Side-chain swaps in a minibinder against an ester cyclase

The starting design was a 66-residue minibinder that laid two helices across a surface of strands, loops and helix on its target, an ester cyclase from Actinomycetota. All structures and binding outcomes here were predicted by computer from a model of the interface, and none was measured.

Target sequence: MDMTAQIAPGTSPAARKARIAQLFEQVITHNELHLADEIFAPDFHWPQFDLHGPDGVRTWVRDFRAAFPDVVDSVQEQVCEGDVVITRVRVIGTQLGDFRGLPPSGRRADFTAVGIDRFRGEQVVERTALFDFVDVMRQLGHRDFTDPAQVG

Starting design: MTAKEILKKVFEEMLEKAAEIPIKNKKIHNELVEYLKDIGAEASLTEEGILKVKAMGVEIEVKLKQ

Here is the predicted structure of the unmutated complex.
Amino acid sequence: MDMTAQIAPGTSPAARKARIAQLFEQVITHNELHLADEIFAPDFHWPQFDLHGPDGVRTWVRDFRAAFPDVVDSVQEQVCEGDVVITRVRVIGTQLGDFRGLPPSGRRADFTAVGIDRFRGEQVVERTALFDFVDVMRQLGHRDFTDPAQVG
Amino acid sequence: MTAKEILKKVFEEMLEKAAEIPIKNKKIHNELVEYLKDIGAEASLTEEGILKVKAMGVEIEVKLKQ
């Protein structure tokens, strides 16, 4: 059985949710980068990082997995409203590389992230992602949540 | 669960944790406001320690710890 054959093409809410679950649980968790070409449109834009197309997604995933080589993303909830899928994800990993300008801490993180993905037809054309910023910085031991962060 | 409910839950959890950080360190709270703006939210922090966030149909405010 081809692992990718479990996701039928389509524009139904279920098909769109399944594509985004595949992003988190296969592309990010298992480094199945080839699936980016199926999930994301050629003109895809990720404004937060100014990344474009499936190649932009692969770049982001490589960087994220360089920071958290043991990352596991587990989908907790999904809602599809119109052309938008919103997914709440539990993210677990050990910070072994640079992450958002922070040097490797060696600490384990267990936090919530949310993906907000707008579709056109069967493919994502725009994405915003967010995570529990304060929680992550605290878990990773970011100094702005300790002594140095107490000065303005 | 609706899209709005998911987003509200995540923002509420984030802001409740932020409220535990003392207001006296403006740099930390300004970094949080900038992060929220980077993800497309409207966000502000008042001198009185009120952090307000509006995004994607969700509007929340919390009082930061003094």
């Amino acid at each position: 059985m081809d692992m990718t054959a479990q996701i039928a093409p389509g524009t139904s809410p279920a098909a769109r949710k399944a594509r985004i679950a595949q992003l988190f649980e296969q592309v990010i968790t298992h480094n199945e980068l080839h699936l980016a070409d199926e999930i994301f449109a050629p003109d895809f834009h990720w404004p937060q990082f100014d990344l474009h197309g499936p190649d932009g997604v692969r770049t982001w995933v490589r960087d994220f997995r360089a920071a958290f080589p043991d990352v596991v993303d587990s989908v907790q909830e999904q809602v599809c409203e119109g052309d938008v899928v919103i997914t709440r994800v539990r993210v677990i990993g050990t910070q072994l590389g640079d992450f958002r300008g922070l040097p490797p801490s060696g600490r384990r993180a267990d936090f919530t992230a949310v993906g907000i993905d707008r579709f056109r037809g069967e493919q994502v054309v725009e994405r915003t992602a967010l995570f529990d910023f304060v929680d992550v910085m605290r878990q990773l031991g970011h100094r702005d949540f300790t002594d140095p962060a107490q000065v303005g | 669960m609706t899209a709005k409910e998911i987003l509200k839950k995540v923002f509420e959890e984030m802001l409740e944790k932020a409220a535990e950080i003392p207001i006296k360190n403006k740099k930390i709270h300004n970094e949080l406001v900038e992060y929220l703006k980077d993800i497309g939210a409207e966000a502000s922090l008042t001198e009185e320690g009120i952090l307000k966030v509006k995004a994607m149909g969700v509007e929340i405010e919390v009082k930061l710890k003094q």

Along the binder's first helix, Ala3, Ile6, Leu7 and Val10 covered a hydrophobic patch formed by the target's Val79, Ile86, Val114 and Ile116. Farther along, the binder's Lys17 paired with the target's Asp132 and Asp135. The second helix set Ile28, Leu32, Tyr35 and Ile39 against a neighboring surface that included the target's Leu130, Phe131, Phe133 and Phe145. Each mutant was made from, and compared with, the current lead, meaning the best design up to that point.

1. The swaps I28K and I39H together were computed to be unfavorable. In the starting design these isoleucines sat toward opposite ends of the second helix, Ile28 against the target's Asp144 and Phe145, and Ile39 against its Gln48 and Leu130. The mutant could not be placed reliably on the target, so its contacts were unknown. Charged or polar side chains may have been poor substitutes for nonpolar packing at either site.

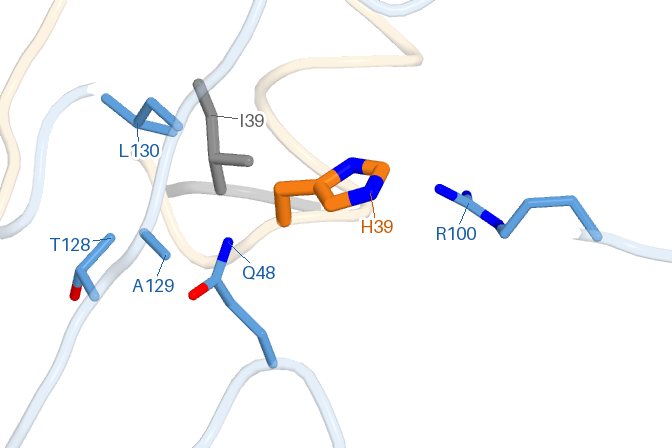
The binder's I39H swap, with the old side chain in gray, the new one in orange, and target residues including Gln48 and Leu130 in blue. In every panel, a dashed line is a polar contact in that particular model; the text goes by what most predictions agree on, which may be fewer bonds.

2. Combining M1Y with T2W was computed to be strongly unfavorable. Met1 and Thr2, in the binder's opening loop, had only grazed the target around Glu77, Val79 and Glu81. No dependable pose emerged with the two aromatic rings, and such light original contacts did not explain so large a loss.

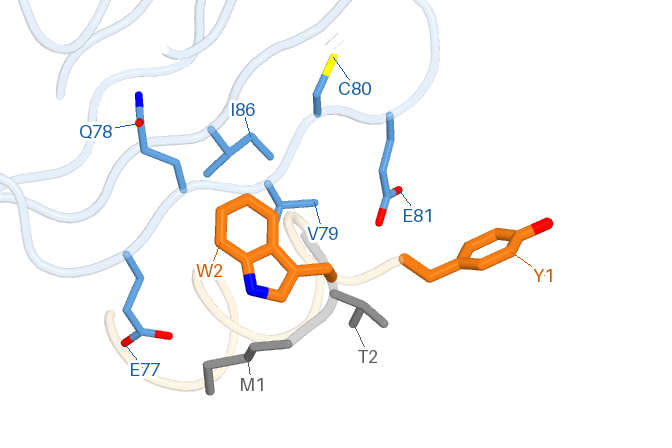
M1Y and T2W, overlaid on the earlier design's pose, near the target's Glu77, Val79 and Glu81.

3. For I39Y with M56I, the computed outcome was unfavorable. The binder's Ile39 had rested on the target's Gln48 and Leu130, while Met56 reached from a binder loop to the target's Ile116. The mutant's placement was uncertain. Tyrosine is bulkier than isoleucine, and isoleucine is less flexible than methionine, so either swap could have spoiled the fit.

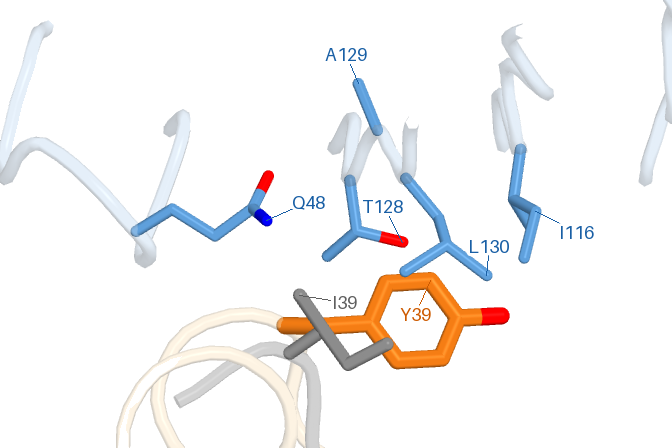
I39Y beside the target's Gln48, Ile116 and Leu130.

4. A mutant carrying K17N and Y35I was computed to be unfavorable. The binder's Lys17 had formed salt bridges with the target's Asp132 and Asp135. Its Tyr35 had lain against the target's Arg100, Phe131 and Phe133, with a hydrogen bond to the Phe131 backbone. No new contacts could be assigned with confidence, but asparagine has no charge and isoleucine has neither ring nor hydroxyl, so both swaps plausibly removed something useful.

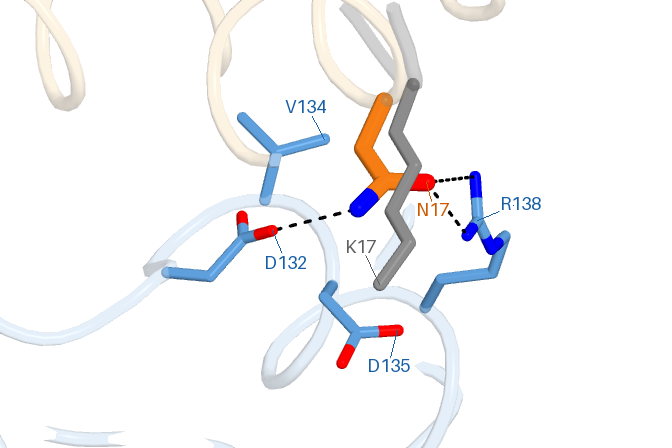
K17N near the target's Asp132, Val134 and Asp135.

5. Together, L7F and Y35L were computed to be strongly unfavorable. Leu7 of the first helix had sat on the target's strand residues Ile86 and Ile116. The mutant had no trustworthy pose. Phenylalanine may have crowded that site, and leucine could not supply the hydrogen bond made by the binder's Tyr35, but the two effects could not be separated.

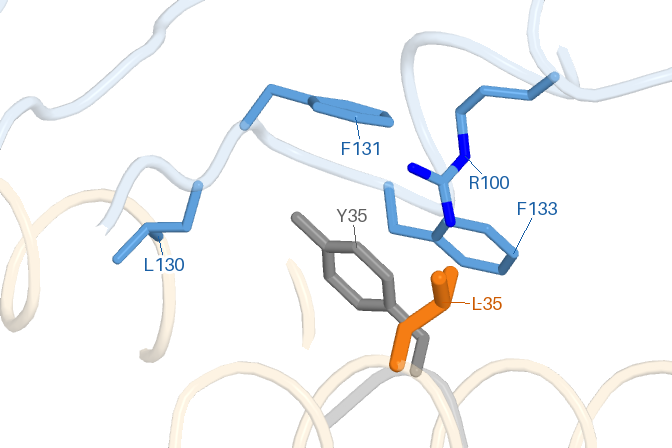
Y35L, overlaid on the earlier design's pose, with the target's Arg100, Phe131 and Phe133.

6. The pair V10L and E13Y was computed to be unfavorable. In the first helix, Val10 had covered the target's Val114, whereas Glu13 only brushed the target's Asp132. Both swaps added bulk, which might have kept the helix from seating closely, although the mutant's position was too uncertain to confirm this.

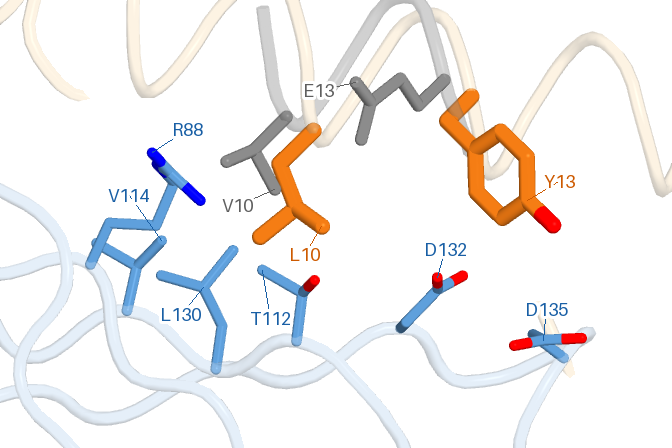
V10L and E13Y among the target's Arg88, Val114 and Asp132.

7. With K27F and I28M, the computed effect was about neutral, and the starting design remained the current lead. Binder position 27 made no lasting contact as either lysine or phenylalanine. At position 28, methionine met the target's Met137 in place of its Asp144 and Phe145. Elsewhere, the binder's Glu31 gained packing against the target's Phe133, and the binder's Asp38 formed a salt bridge with the target's Arg100. The gains and losses may have roughly cancelled.

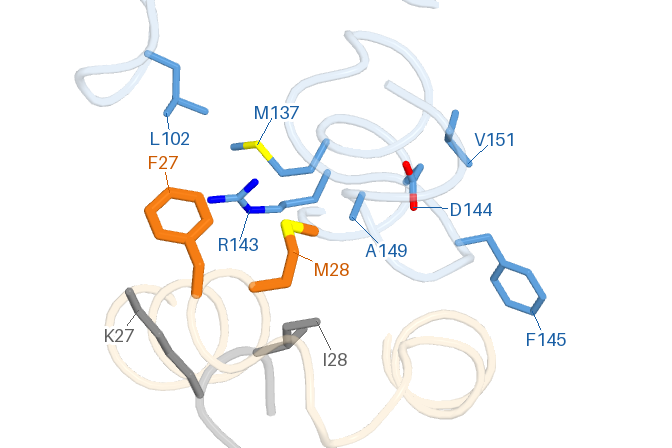
K27F and I28M with the target's Met137, Asp144 and Phe145.

8. The swaps K17R and D38G were computed to be strongly favorable, and both were carried forward in the new lead. The binder's Arg17 kept the salt bridges to the target's Asp132 and Asp135 and added contact with the target's Val134. Arginine's long side chain ends in a broad, flat guanidinium group, well suited to engaging neighboring carboxylates. Position 38, in the second helix, only skimmed the target's Gln48 before and after. The contacts pointed toward arginine as a cause, but a contribution from removing the binder's aspartate could not be excluded.

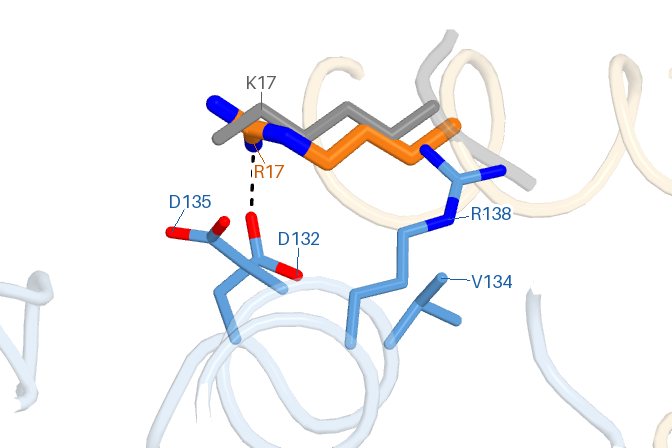
K17R beside the target's Asp132, Val134 and Asp135.

9. Adding A3L and L7F to this lead was computed to be strongly unfavorable. The binder's Ala3 had sat against the target's Glu81 and Ile86, close enough for its backbone to hydrogen-bond to Glu81, while the binder's Leu7 touched the target's Ile116. The mutant could not be positioned with confidence. Larger side chains may have pushed this end of the helix away. L7F had now appeared in two poor mutants, though each time with another swap.

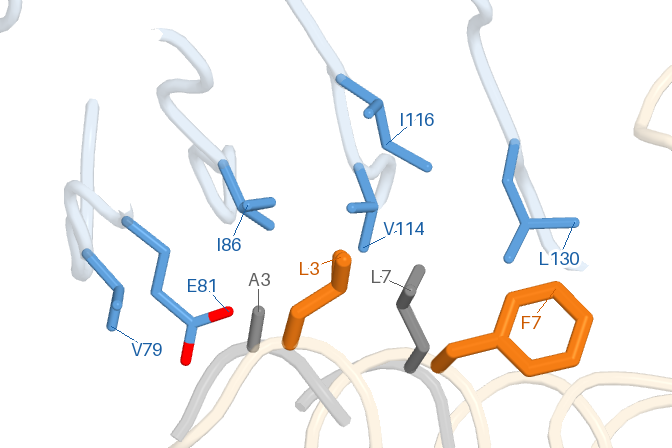
A3L and L7F facing the target's Glu81, Ile86 and Ile116.

10. On its own, L7A was computed to be strongly unfavorable. No reliable complex emerged, but alanine was probably too short to reach the target's Ile116 as leucine had. Here the loss belonged to one binder position. Read alongside the phenylalanine mutants, it suggested that the site suited a hydrophobic side chain of about leucine's size.

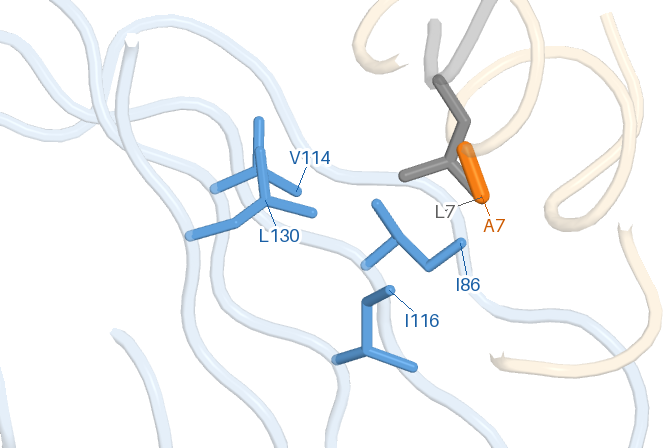
L7A near the target's Ile86, Val114 and Ile116.

11. For R17K with I28R, the computed result was strongly unfavorable. Lysine at binder position 17 kept the salt bridge to the target's Asp132 but lost arginine's contacts with Val134 and Asp135. Arginine at position 28 touched the target's Phe145 but no longer its Asp144, despite their opposite charges. The binder's Tyr35 also lost its packing against the target's Arg100. Because two swaps came together, this was not a clean test of returning to lysine.

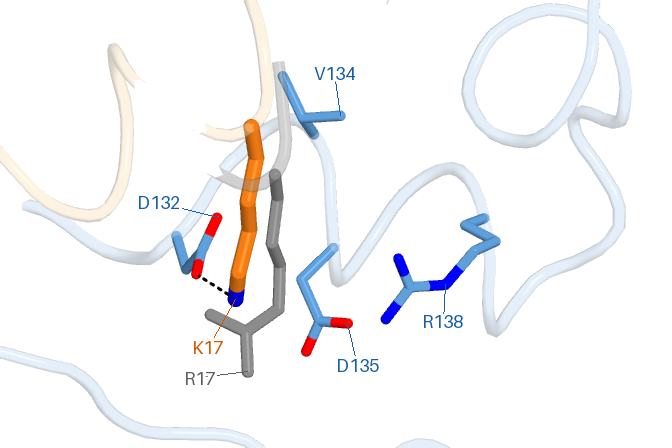
R17K with the target's Asp132, Val134 and Asp135.

12. The single swap I28N was computed to be unfavorable. Asparagine still lay against the target's Asp144 and Phe145, and it even added a hydrogen bond to the Asp144 backbone. A polar amide must shed water to enter an interface, and the new bond probably did not repay that cost or replace isoleucine's nonpolar surface beside the aromatic ring.

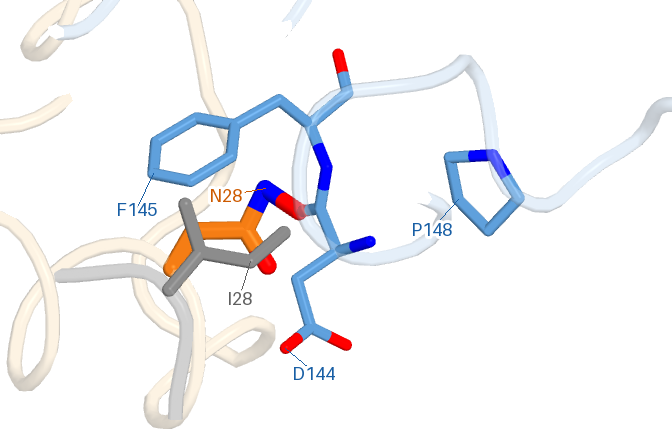
I28N beside the target's Asp144, Phe145 and Pro148.

13. The single swap I6L was computed to be favorable, and this mutant became the current lead. In the first helix, Ile6 had touched the target's Glu77, Val79 and Ile86, and leucine exchanged the Val79 contact for one with Arg88. These isomers differ in where they branch, so the gain may have come from shape or from leucine's greater preference for helices. Distant contacts shifted too: the binder's Asn25 gained a hydrogen bond to the backbone of the target's Asp144, while the binder's Lys27 lost its salt bridge to that residue.

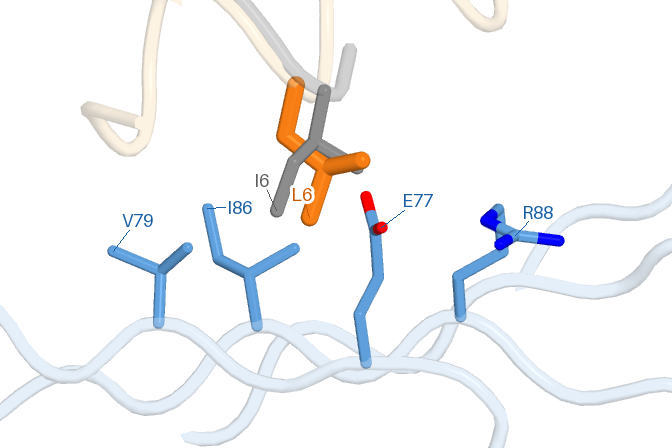
I6L among the target's Glu77, Val79, Ile86 and Arg88.

14. Pairing G38S with M56R was computed to be strongly unfavorable. Serine, like glycine, hardly reached the target's Gln48. Arginine in the binder's loop kept methionine's contact with the target's Ile116 and added a hydrogen bond to the target's Thr128, but it brought a charge onto a nonpolar surface, which may have been costly. The binder's Asn25 and Ile28 also lost hydrogen bonds to the target's Asp144.

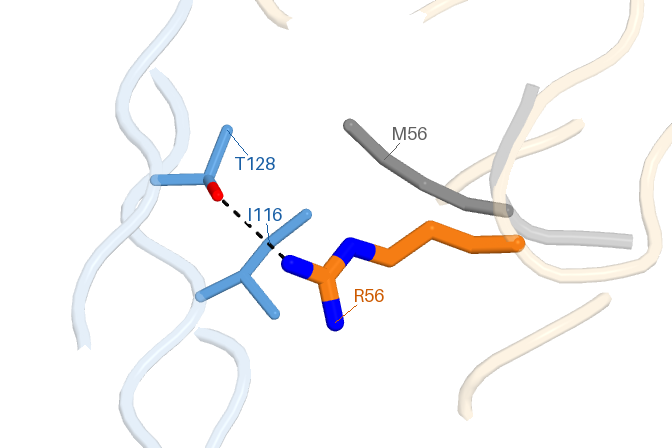
M56R next to the target's Ile116 and Thr128.

15. By itself, R17Y was computed to be strongly unfavorable. Tyrosine leaned on the target's Val134 and Arg138, but the salt bridges to Asp132 and Asp135 were gone, and the binder's Ile21 lost contact with the target's Phe145. This isolated swap suggested that aromatic packing could not replace a positive charge facing the acidic pair.

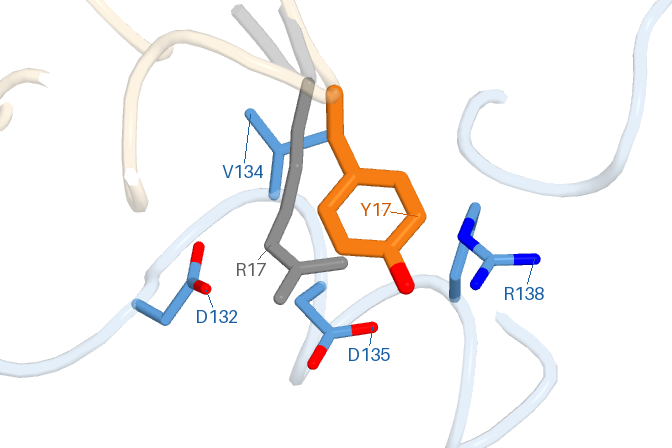
R17Y near the target's Asp132, Val134, Asp135 and Arg138.

16. A mutant with F11M and A55F was computed to be favorable, so both swaps passed into the current lead. In the first helix, methionine kept phenylalanine's contact with the target's Leu130. In the binder's second strand, Ala55 had made no consistent contact, whereas Phe55 reached the target's Ile116. The first helix adjusted as well, with Met1 and Leu6 gaining the target's Val79 while Ala3 and Leu7 left the target's Ile86. Fuller cover of Ile116 and a more flexible side chain at position 11 were both plausible causes, and neither was tested alone.

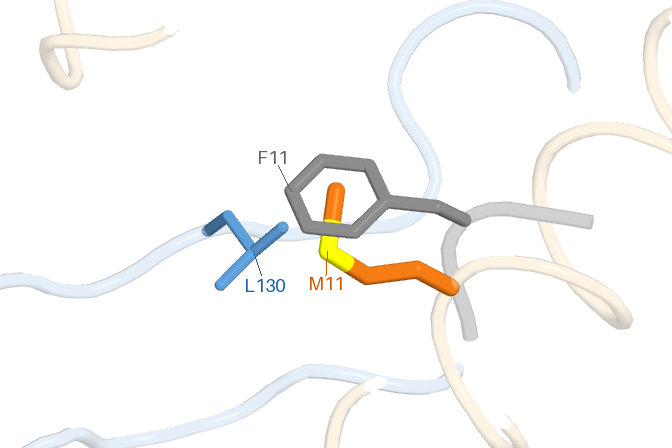
F11M beside the target's Leu130.

17. The computed effect of T2N with E31W was strongly unfavorable. Binder position 2 stayed at the fringe, near the target's Val79 and Glu81. In the second helix, Glu31 had touched the target's Phe133 and hydrogen-bonded to its His142, though it lay near the like charge of Asp144. Tryptophan gave up that bond and spread over the target's Phe133, Val134 and Phe145. Its bulk may have disturbed the wider fit, since the binder's Met1, Leu7 and Ile21 all lost contacts.

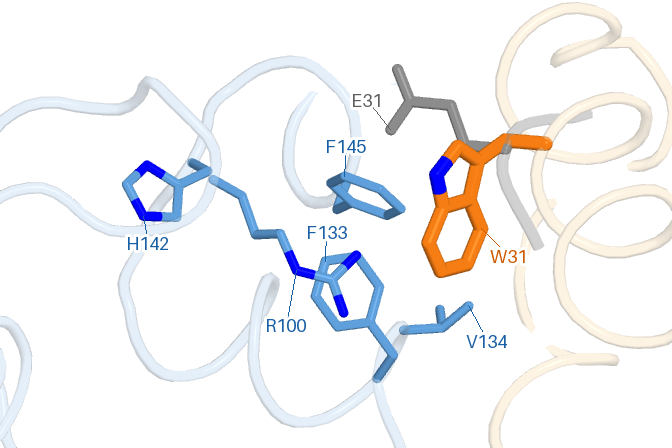
E31W with the target's Phe133, Val134, His142 and Phe145.

18. Together, A3K and E31I were computed to be strongly unfavorable. The binder's Lys3 reached the target's Glu81, Val84 and Ile86, but the backbone hydrogen bond to Glu81 disappeared and no salt bridge replaced it. The binder's Ile31 kept contact with the target's Phe133 but could not bond to its His142. The binder's Leu7 again came off the target's Ile116. Either missing hydrogen bond, or a shift of the first helix, could have contributed.

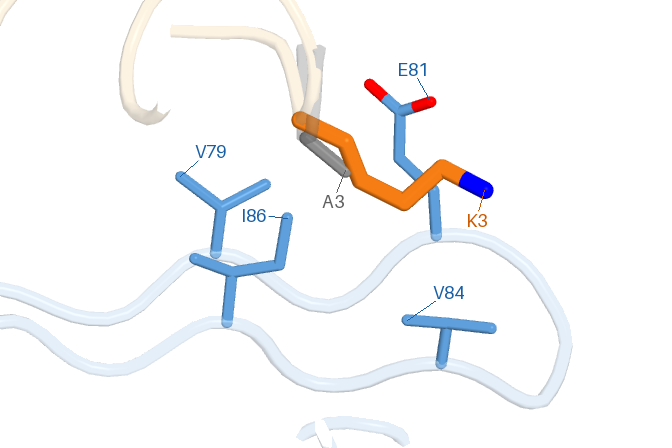
A3K facing the target's Glu81, Val84 and Ile86.

19. The swaps K9W and Y35M were computed to be strongly unfavorable. In the first helix, Lys9 had formed a salt bridge with the target's Glu77 while lying near the target's positive Arg88. Tryptophan rested against Arg88, removing both the repulsion and the salt bridge. At binder position 35, methionine retained only the target's Phe133, giving up Arg100, Leu130, Phe131 and the backbone hydrogen bond. Losing that network probably mattered, although its share of the outcome was not isolated.

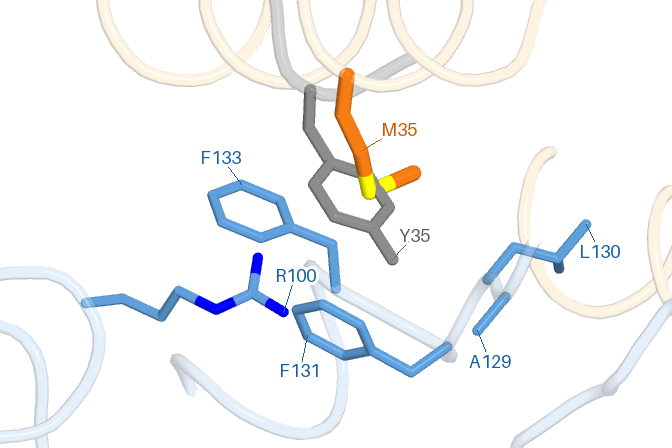
Y35M among the target's Arg100, Leu130, Phe131 and Phe133.

The best design overall was mutant 16, which carried I6L, F11M, K17R, D38G and A55F. Its binding was computed to be far more favorable than that of the starting design, and its interface was predicted with confidence.

Final design: MTAKELLKKVMEEMLERAAEIPIKNKKIHNELVEYLKGIGAEASLTEEGILKVKFMGVEIEVKLKQ

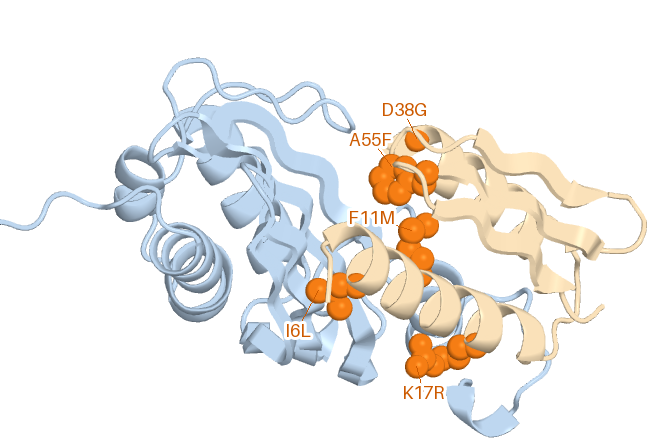
The final complex, with the target in pale blue, the binder in pale orange, and side chains that differ from the starting design as orange spheres.

Against the target's strands, the predictions favored hydrophobic side chains of well-matched size. On the binder, that meant a small Ala3 beside the target's Glu81, Leu6 over the target's Val79 and Ile86, and Val10 on the target's Val114. The binder's Leu7, Phe55 and Met56 gathered around the target's Ile116, and its Met11 and Ile39 met the target's Leu130.

Beyond the strands, they favored a positive residue at binder position 17, probably arginine for preference, facing the target's Asp132 and Asp135. The second helix did best with a nonpolar residue at position 28 near the target's Met137 and Phe145, glutamate at 31 bonded to the target's His142, and tyrosine at 35 offering both a ring and a hydrogen bond to the target's Phe131.

The clearest things to avoid, each shown by a single swap, were shortening the binder's Leu7, trading its Arg17 for an uncharged ring, and making its Ile28 polar. Paired swaps argued less directly against added bulk at the binder's N-terminus, a charge at position 56, and replacement of Glu31 or Tyr35. An added hydrogen bond or a broader local contact was no guarantee of better predicted binding, especially when existing contacts were lost with it.